The target is a YdhG-like domain-containing protein from the Terrabacteria group.

Target sequence: METFEEFLETIENPDHREQTKKVLDWVSESYPELGQRIGWNQPMFTHHGTFILAFSTSKKHLAVSPEKAGIDYFADEIRKAGHDHSKMLVRFPWGKPVDYELLGKMIEFNIKDKAECTTFWRK

Starting nanobody, numbered sequentially along the chain: QLQLVESGGGLVQAGGSLRLSCTASGSADSMGWFRQGPGKEREFVAVIRFTIDRIYYVDSVKGRFTISRDNAKNTLYLQMNSLKSEDTAVYYCAAAFLSLKRPAYWGKGTRVTVSS

Predicted complex (target, then binder):
């Protein structure tokens, strides 16, 4: 798998595919300074060769990962917003709005916090 | 509604310089410049992310263009040095907010023509 379009083609439910495309396009358009790649068959956004944000899907939700540090930094905001999350993921159930403000905050946090990072992942 | 007014475009010879200005009617979370060359899609040039105090450029302008802001005047600048014919475009000022799902607010654009 090499492209975001190939990833989208793996999503069987057409409503889930369309929503995922909207979110990926939103990131691309709002943060044109980010690079794009596929890792672990997931769409990833990068900055100067460092990981910023990735998306994955399941039958129940669109998931986003800003690394563990991003989850930890926004833990209170994620909880107050009522989002389901794990150590590595925030989950947006299909049929409910995606929290674009949170996405932007996670992206900008990682851009700033990883400005001097020389490896793909945080150490 | 945020309003953006660009100025400073014009005709300049290759190797020359121009400074573009964009006056905003209010504050935003980010401001930047995009450009659209003849027969091309609009492309990113530069952005200031005020929320994190960071500046980014497209690779083709790094070292030649400088984005800056005068906070007192709500004015964004693009200093363009060492201009090349491929920099010929309409330059658009853009501003955005984190709280909006989409998009930037856009100015009407200012034309820059670089003759060789």
């Amino acid at each position: 798998m090499e492209t975001f379009e190939e990833f989208l083609e793996t999503i069987e439910n057409p409503d889930h595919r369309e929503q995922t495309k909207k979110v990926l396009d939103w990131v691309s358009e709002s943060y044109p300074e980010l690079g794009q790649r596929i890792g672990w068959n997931q769409p990833m956004f990068t900055h100067h060769g460092t990981f910023i944000l990735a998306f994955s899907t399941s039958k129940k939700h669109l998931a986003v990962s800003p690394e563990k540090a991003g989850i930890d930094y926004f833990a209170d905001e994620i909880r107050k917003a009522g989002h389901d999350h794990s150590k590595m993921l925030v989950r947006f159930p299909w049929g409910k709005p995606v929290d674009y403000e949170l996405l932007g905050k996670m992206i900008e946090f990682n851009i700033k916090d990883k400005a001097e990072c020389t490896t793909f992942w945080r150490k | 509604q945020l309003q953006l007014v660009e100025s400073g475009g014009g005709l300049v010879q290759a190797g020359g310089s121009l400074r573009l200005s964009c006056t905003a009617s209010g504050s935003a979370d980010s401001m930047g410049w995009f450009r659209q060359g003849p027969g091309k899609e609009r492309e990113f040039v530069a952005v200031i992310r005020f929320t994190i105090d960071r500046i980014y450029y497209v690779d083709s302008v790094k070292g030649r263009f400088t984005i800056s802001r005068d906070n007192a005047k709500n004015t964004l600048y693009l200093q363009m040095n060492s201009l090349k014919s491929e920099d010929t475009a309409v330059y658009y000022c853009a501003a955005a907010f984190l709280s909006l799902k989409r998009p930037a607010y856009w100015g009407k654009g200012t034309r820059v023509t670089v003759s060789s």

All structures and outcomes here are computed predictions, with none measured in an experiment.

Q: The binder's Arg49 forms a salt bridge with target Glu33, hydrogen-bonds to the backbone of Ser30 and rests against Tyr31. What does glycine in its place do?

A: The modelled interaction gets much weaker, and no reliable pose emerges. Removing the side chain probably removes an anchor.

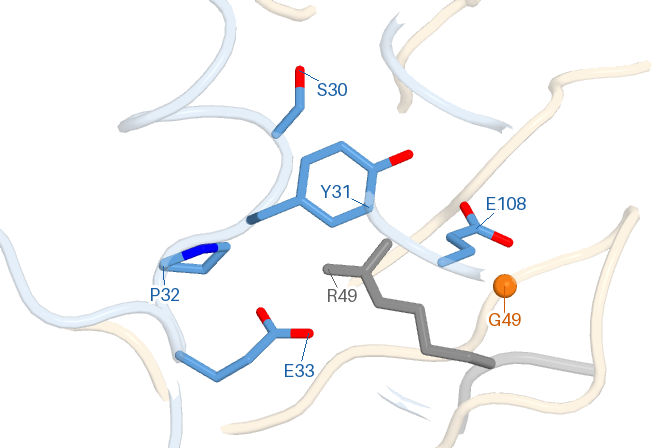
Glycine in place of Arg49 near target Ser30, Tyr31 and Glu33, with the old residue gray, the new orange and the target's blue. Throughout, dashed lines are the polar contacts of just the one model drawn; the discussion ignores those that don't recur across predictions.

Q: Arg54, in the binder's CDR2 loop, only grazes target Lys112 and Ala115. What about tyrosine in its place?

A: This design is far more likely to bind, by the model, and becomes the running best. Tyr54 hydrogen-bonds to target His47 and lies against both it and Ile111, taking over the Ile111 contact from binder Tyr56. A ring likely suits this patch better than a positive charge beside a lysine.

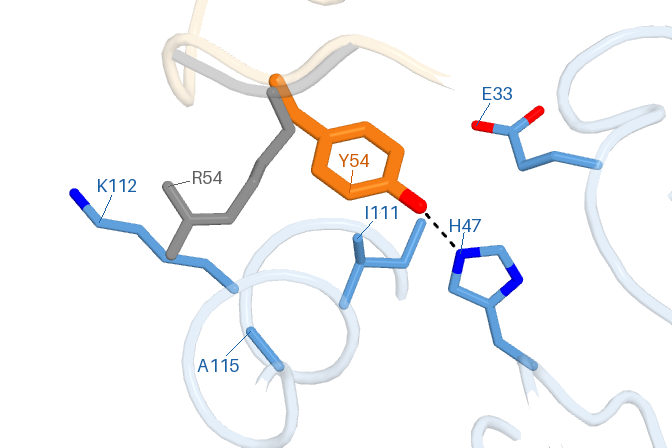
Tyrosine in place of Arg54, with target His47, Ile111, Lys112 and Ala115.

Q: Leu98, in the binder's CDR3 loop, sits against a target helix at Gly104 and Glu108. How does phenylalanine in its place fare?

A: The modelled interaction weakens. The ring keeps those contacts and also reaches target Glu101 and Lys105, but it may be too bulky among these charged neighbours.

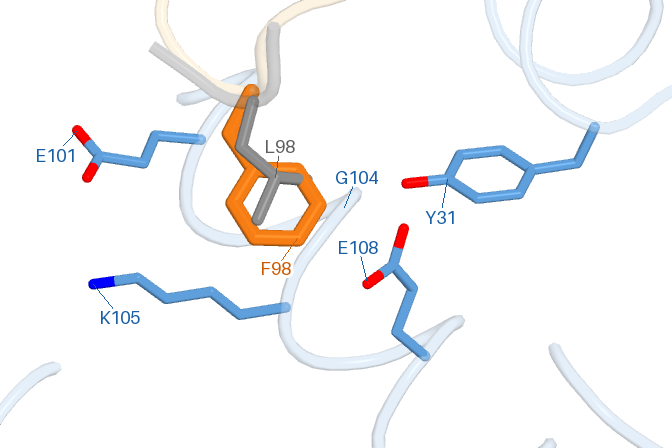
Phenylalanine in place of Leu98, with target Glu101, Gly104, Lys105 and Glu108.

Q: What happens with alanine in place of binder Tyr54, which engages target His47 and Ile111?

A: Binding becomes far less likely, by the model. Ala54 has no lasting contact, and binder Leu98 slips off target Glu108. Binder Tyr56 returns to Ile111, but apparently cannot make up for the missing ring and hydrogen bond.

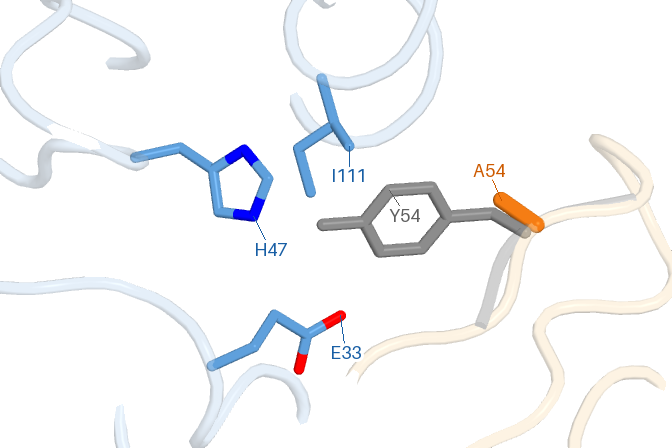
Alanine in place of Tyr54, with target His47 and Ile111.

Q: How does valine do in place of binder Arg49, the partner of target Ser30, Tyr31 and Glu33?

A: The modelled interaction is much weaker than in the running best. The nanobody finds no convincing placement, plausibly because a short nonpolar side chain offers neither the salt bridge nor the hydrogen bond.

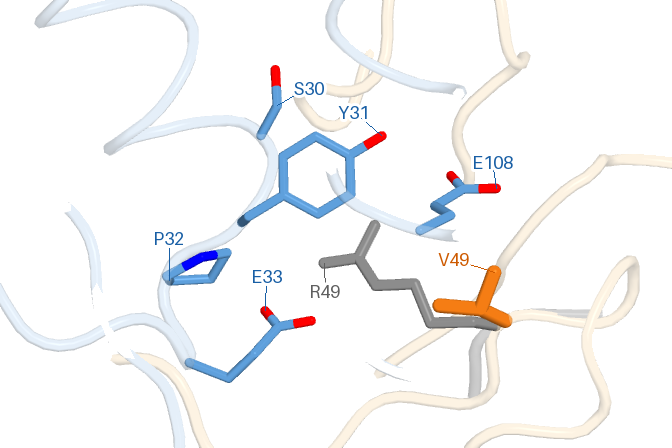
Valine in place of Arg49, with target Ser30, Tyr31 and Glu33.

Q: Binder Ile52 nestles against Glu108, Ile111 and Lys112 on the target helix. What does valine in its place do?

A: The design is less likely to bind, by the model. One carbon shorter, valine misses Ile111, which suggests that nonpolar contact matters. Binder Tyr54 also stops leaning on target His47, although the backbone of binder Asp53 gains a hydrogen bond to Lys112.

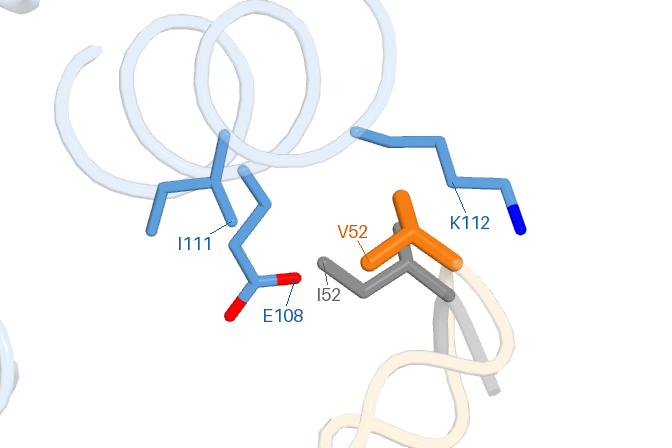
Valine in place of Ile52, with target Glu108, Ile111 and Lys112.

Q: Binder Lys101 touches target Tyr100 and hydrogen-bonds through its backbone to target Trp26. What about isoleucine in its place?

A: The modelled interaction gets weaker. Both contacts survive, so they leave the decline unexplained.

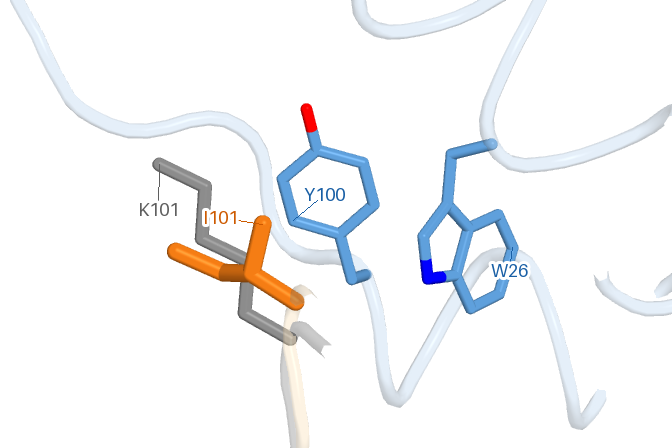
Isoleucine in place of Lys101, with target Trp26 and Tyr100.

Q: Pro103, late in the binder's CDR3, rests on target Glu29. How does tryptophan in its place fare?

A: The modelled interaction gets stronger, and Trp103 joins Tyr54 in the running best. It hydrogen-bonds to the backbone of Glu29, which proline cannot do, and binder Arg102 gains a salt bridge to the same glutamate. These gains seem to outweigh binder Phe34 leaving target Pro32 and binder Leu98 leaving target Glu108.

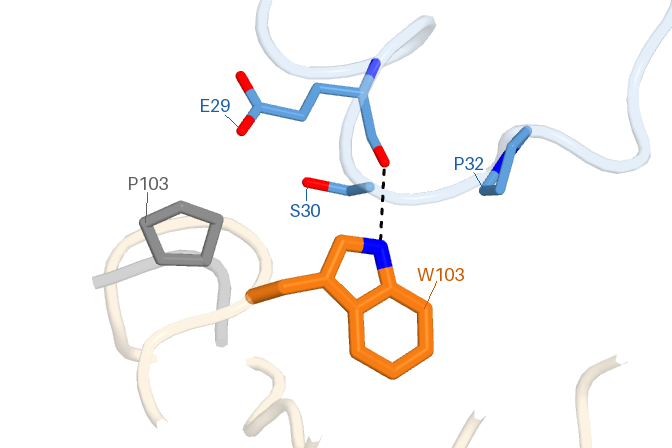
Tryptophan in place of Pro103 near target Glu29, Ser30 and Pro32, with the old binder laid onto the new pose.

Q: What follows from arginine in place of binder Ile52, which contacts target Glu108, Ile111 and Lys112?

A: By the model, binding is far less likely. Arg52 keeps Lys112 but trades the other two for target Phe109, while binder Tyr54 picks up target Glu33. A long, charged side chain probably fits poorly where isoleucine sits.

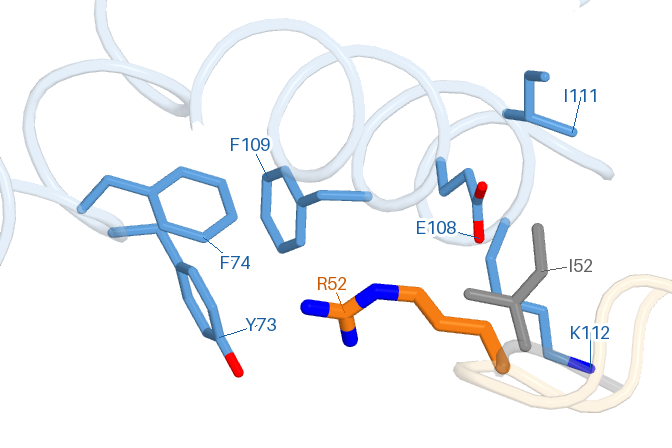
Arginine in place of Ile52, with target Glu108, Phe109, Ile111 and Lys112.

Q: What does asparagine do in place of binder Arg49, which holds target Ser30, Tyr31 and Glu33?

A: This replacement weakens the modelled interaction. Asn49 hydrogen-bonds to target Glu108 instead, and binder Thr51 loses its own bond there. Binder Arg102 moves its salt bridge from Glu29 to Glu108, and binder Trp103 bonds to the backbone of target Ser30, perhaps compensating in part.

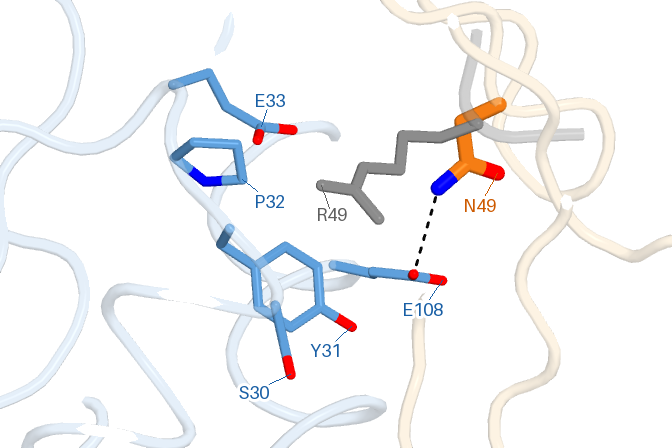
Asparagine in place of Arg49, with target Ser30, Glu33 and Glu108.

Q: Binder Ser99 just brushes target Glu101. What about threonine in its place?

A: The modelled interaction is essentially unchanged, so serine stays. Thr99 makes fuller contact with Glu101, which appears to add little.

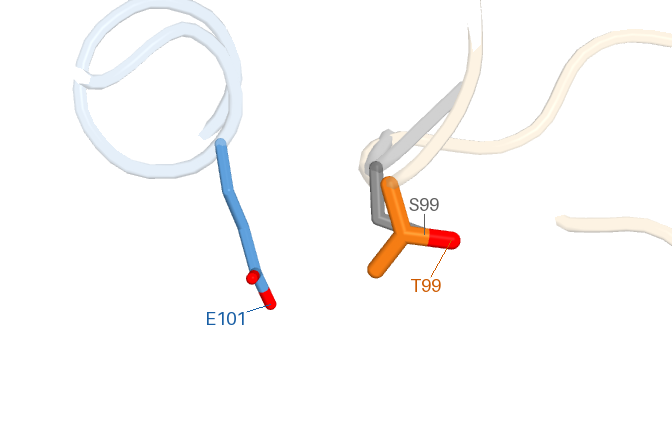
Threonine in place of Ser99, with target Glu101.

Q: Ala96, early in the binder's CDR3, has no consistent contact with the target. What happens with tyrosine in its place?

A: The design is more likely to bind, by the model, and Tyr96 enters the running best. It lies against target Ser30 and hydrogen-bonds to it. Binder Leu98 now reaches target Trp26 and Glu101, and the backbone of binder Ile52 bonds to target Lys112, though binder Arg102 lets go of Glu29. The ring may fill a gap and help seat the loop.

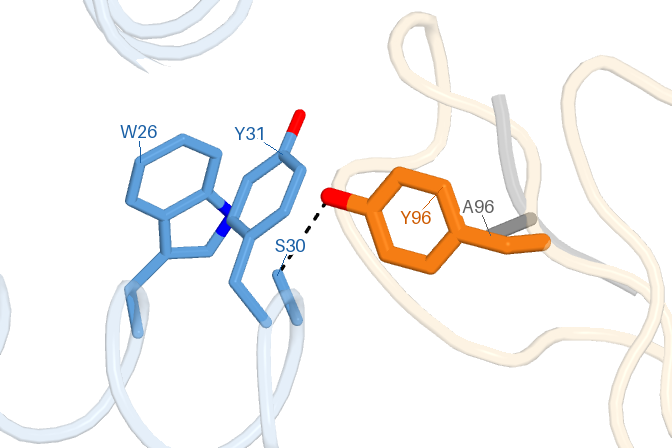
Tyrosine in place of Ala96, with target Trp26, Ser30 and Tyr31.

Q: Binder Tyr56 lies across target Glu33 and His47. How does leucine in its place do?

A: The modelled interaction gets weaker. Leu56 touches the same pair, while binder Leu98 loses target Trp26 and binder Tyr54 gains target Ala115. A flat ring may cover this surface better than a branched chain.

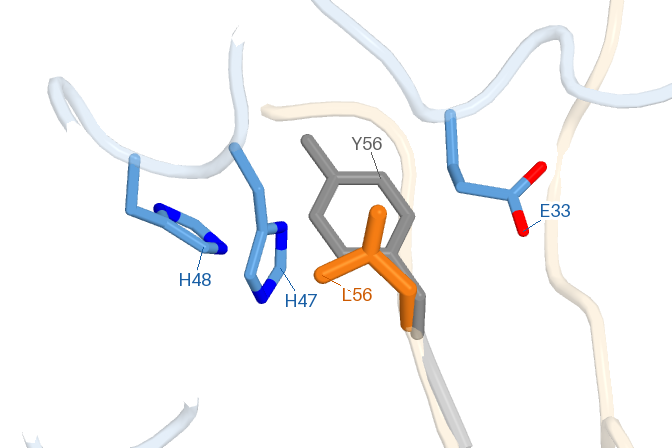
Leucine in place of Tyr56, with target Glu33 and His47.

Q: What about isoleucine in place of binder Tyr96, which touches and hydrogen-bonds to target Ser30?

A: Binding is less likely, by the model. Ile96 still touches Ser30 but lacks the hydrogen bond, although the backbone of binder Lys101 gains one there. The extra contacts that binder Ile52 and Leu98 make alongside Tyr96 vanish, suggesting that tyrosine supports the wider interface.

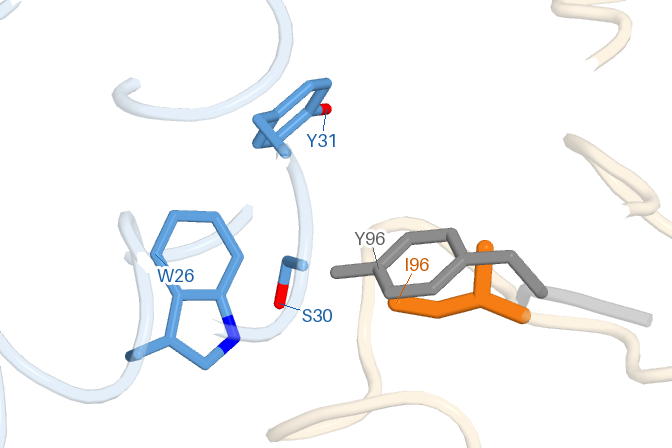
Isoleucine in place of Tyr96, with target Trp26, Ser30 and Tyr31.

Q: How does threonine fare in place of binder Arg49, with its links to target Ser30, Tyr31 and Glu33?

A: The modelled interaction becomes much weaker. The pose shifts, with binder Thr49 and Thr51 both engaging target Glu108. Binder Ile52 loses target Ile111 and its bond to Lys112, and binder Tyr54 loses its bond to His47. Arginine seems to keep CDR2 aligned.

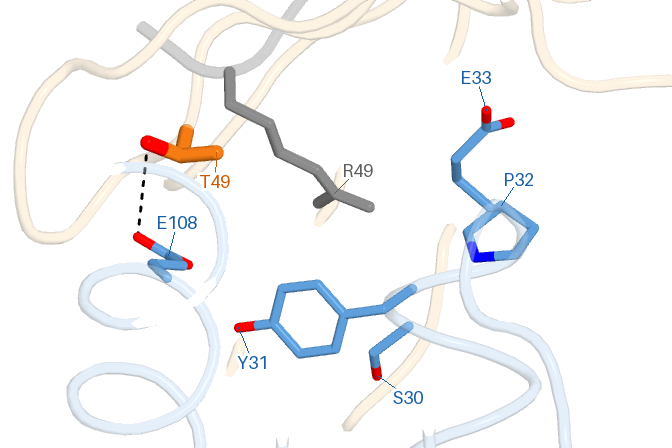
Threonine in place of Arg49, with target Ser30, Glu33 and Glu108.

Q: Binder Lys101 now rests on target Trp26 and Tyr100, its backbone still bonded to Trp26. What does arginine in its place do?

A: The design is about as likely to bind, by the model, and lysine stays. The contacts are the same. Given the isoleucine result, a long, flexible, positive side chain may be what suits this spot.

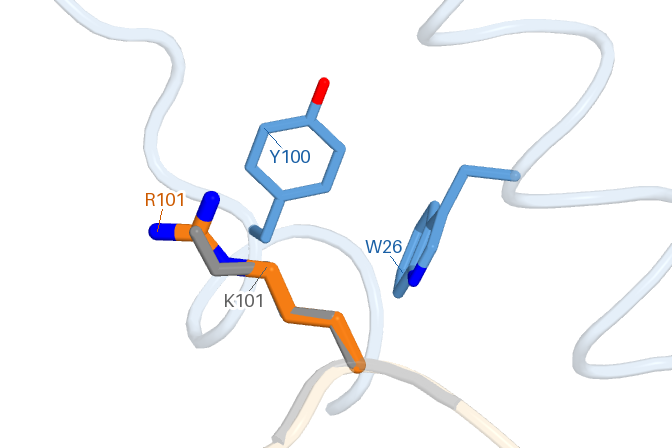
Arginine in place of Lys101, with target Trp26 and Tyr100.

Q: What happens with tyrosine in place of binder Arg49, which spans target Ser30, Tyr31 and Glu33?

A: The modelled interaction weakens sharply. Tyr49 touches target Tyr31 and Glu108 and hydrogen-bonds to Glu33, but the salt bridge and the Ser30 bond are gone. Binder Ile52, Tyr54 and Leu98 lose links to target Ile111, His47 and Trp26, respectively. Size and a hydroxyl apparently cannot stand in for arginine's charge and shape.

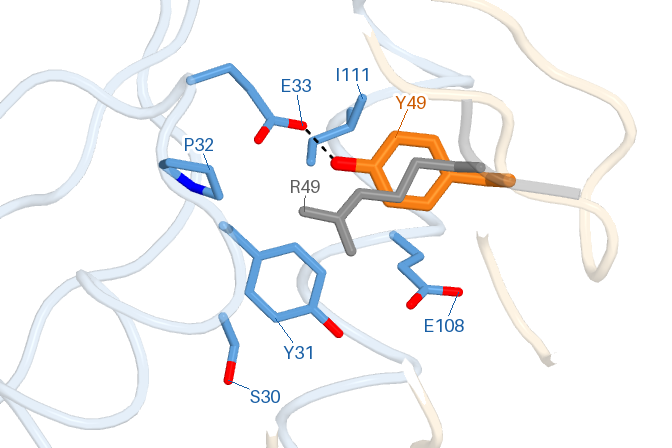
Tyrosine in place of Arg49, with target Tyr31, Glu33 and Glu108.

Q: How does phenylalanine do in place of binder Tyr56, which covers target Glu33 and His47?

A: The modelled interaction holds about level, and tyrosine stays. Phe56 keeps both contacts and adds target His48. Together with the leucine result, this suggests that the ring matters more than the hydroxyl.

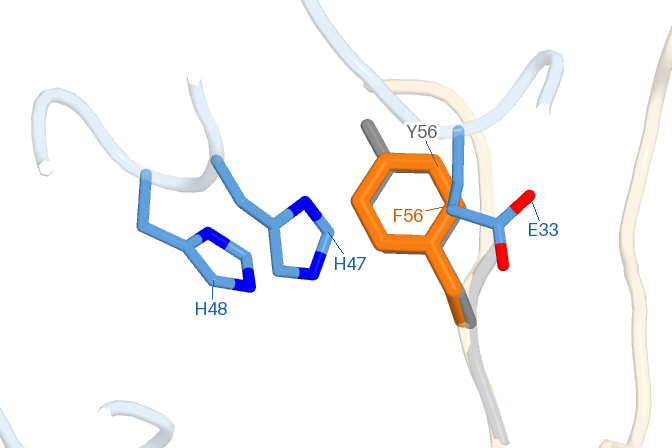
Phenylalanine in place of Tyr56, with target Glu33, His47 and His48.

The best design overall carries tyrosine in place of Arg54, tyrosine in place of Ala96 and tryptophan in place of Pro103. By the model, it is far more likely to bind than the start, and its interface is predicted with confidence.

Final sequence: QLQLVESGGGLVQAGGSLRLSCTASGSADSMGWFRQGPGKEREFVAVIRFTIDYIYYVDSVKGRFTISRDNAKNTLYLQMNSLKSEDTAVYYCAAYFLSLKRWAYWGKGTRVTVSS

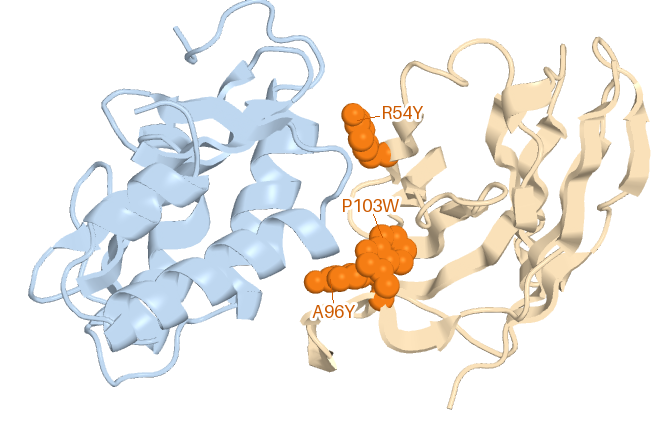
The whole final complex, with the target pale blue, the binder pale orange and side chains that differ from the start as orange spheres.

The predictions favor a binder anchored by Arg49, which reaches target Ser30, Tyr31 and Glu33 at once. Around it they favor aromatic side chains that can hydrogen-bond: Tyr54 to target His47, Tyr96 to target Ser30 and Trp103 to the backbone of target Glu29. At binder position 56, either tyrosine or phenylalanine serves.

Along the target helix bearing Gly104 and Ile111, they favor medium-sized aliphatic side chains, binder Ile52 and Leu98, with Thr51 hydrogen-bonding to target Glu108. Binder position 101 accepts lysine or arginine, and position 99 serine or threonine.

The binder replacements to avoid, by the model, are glycine, valine, asparagine, threonine or tyrosine at 49, valine or arginine at 52, phenylalanine at 98, isoleucine at 101, and those that give up the aromatic rings at 54, 56, 96 or 103.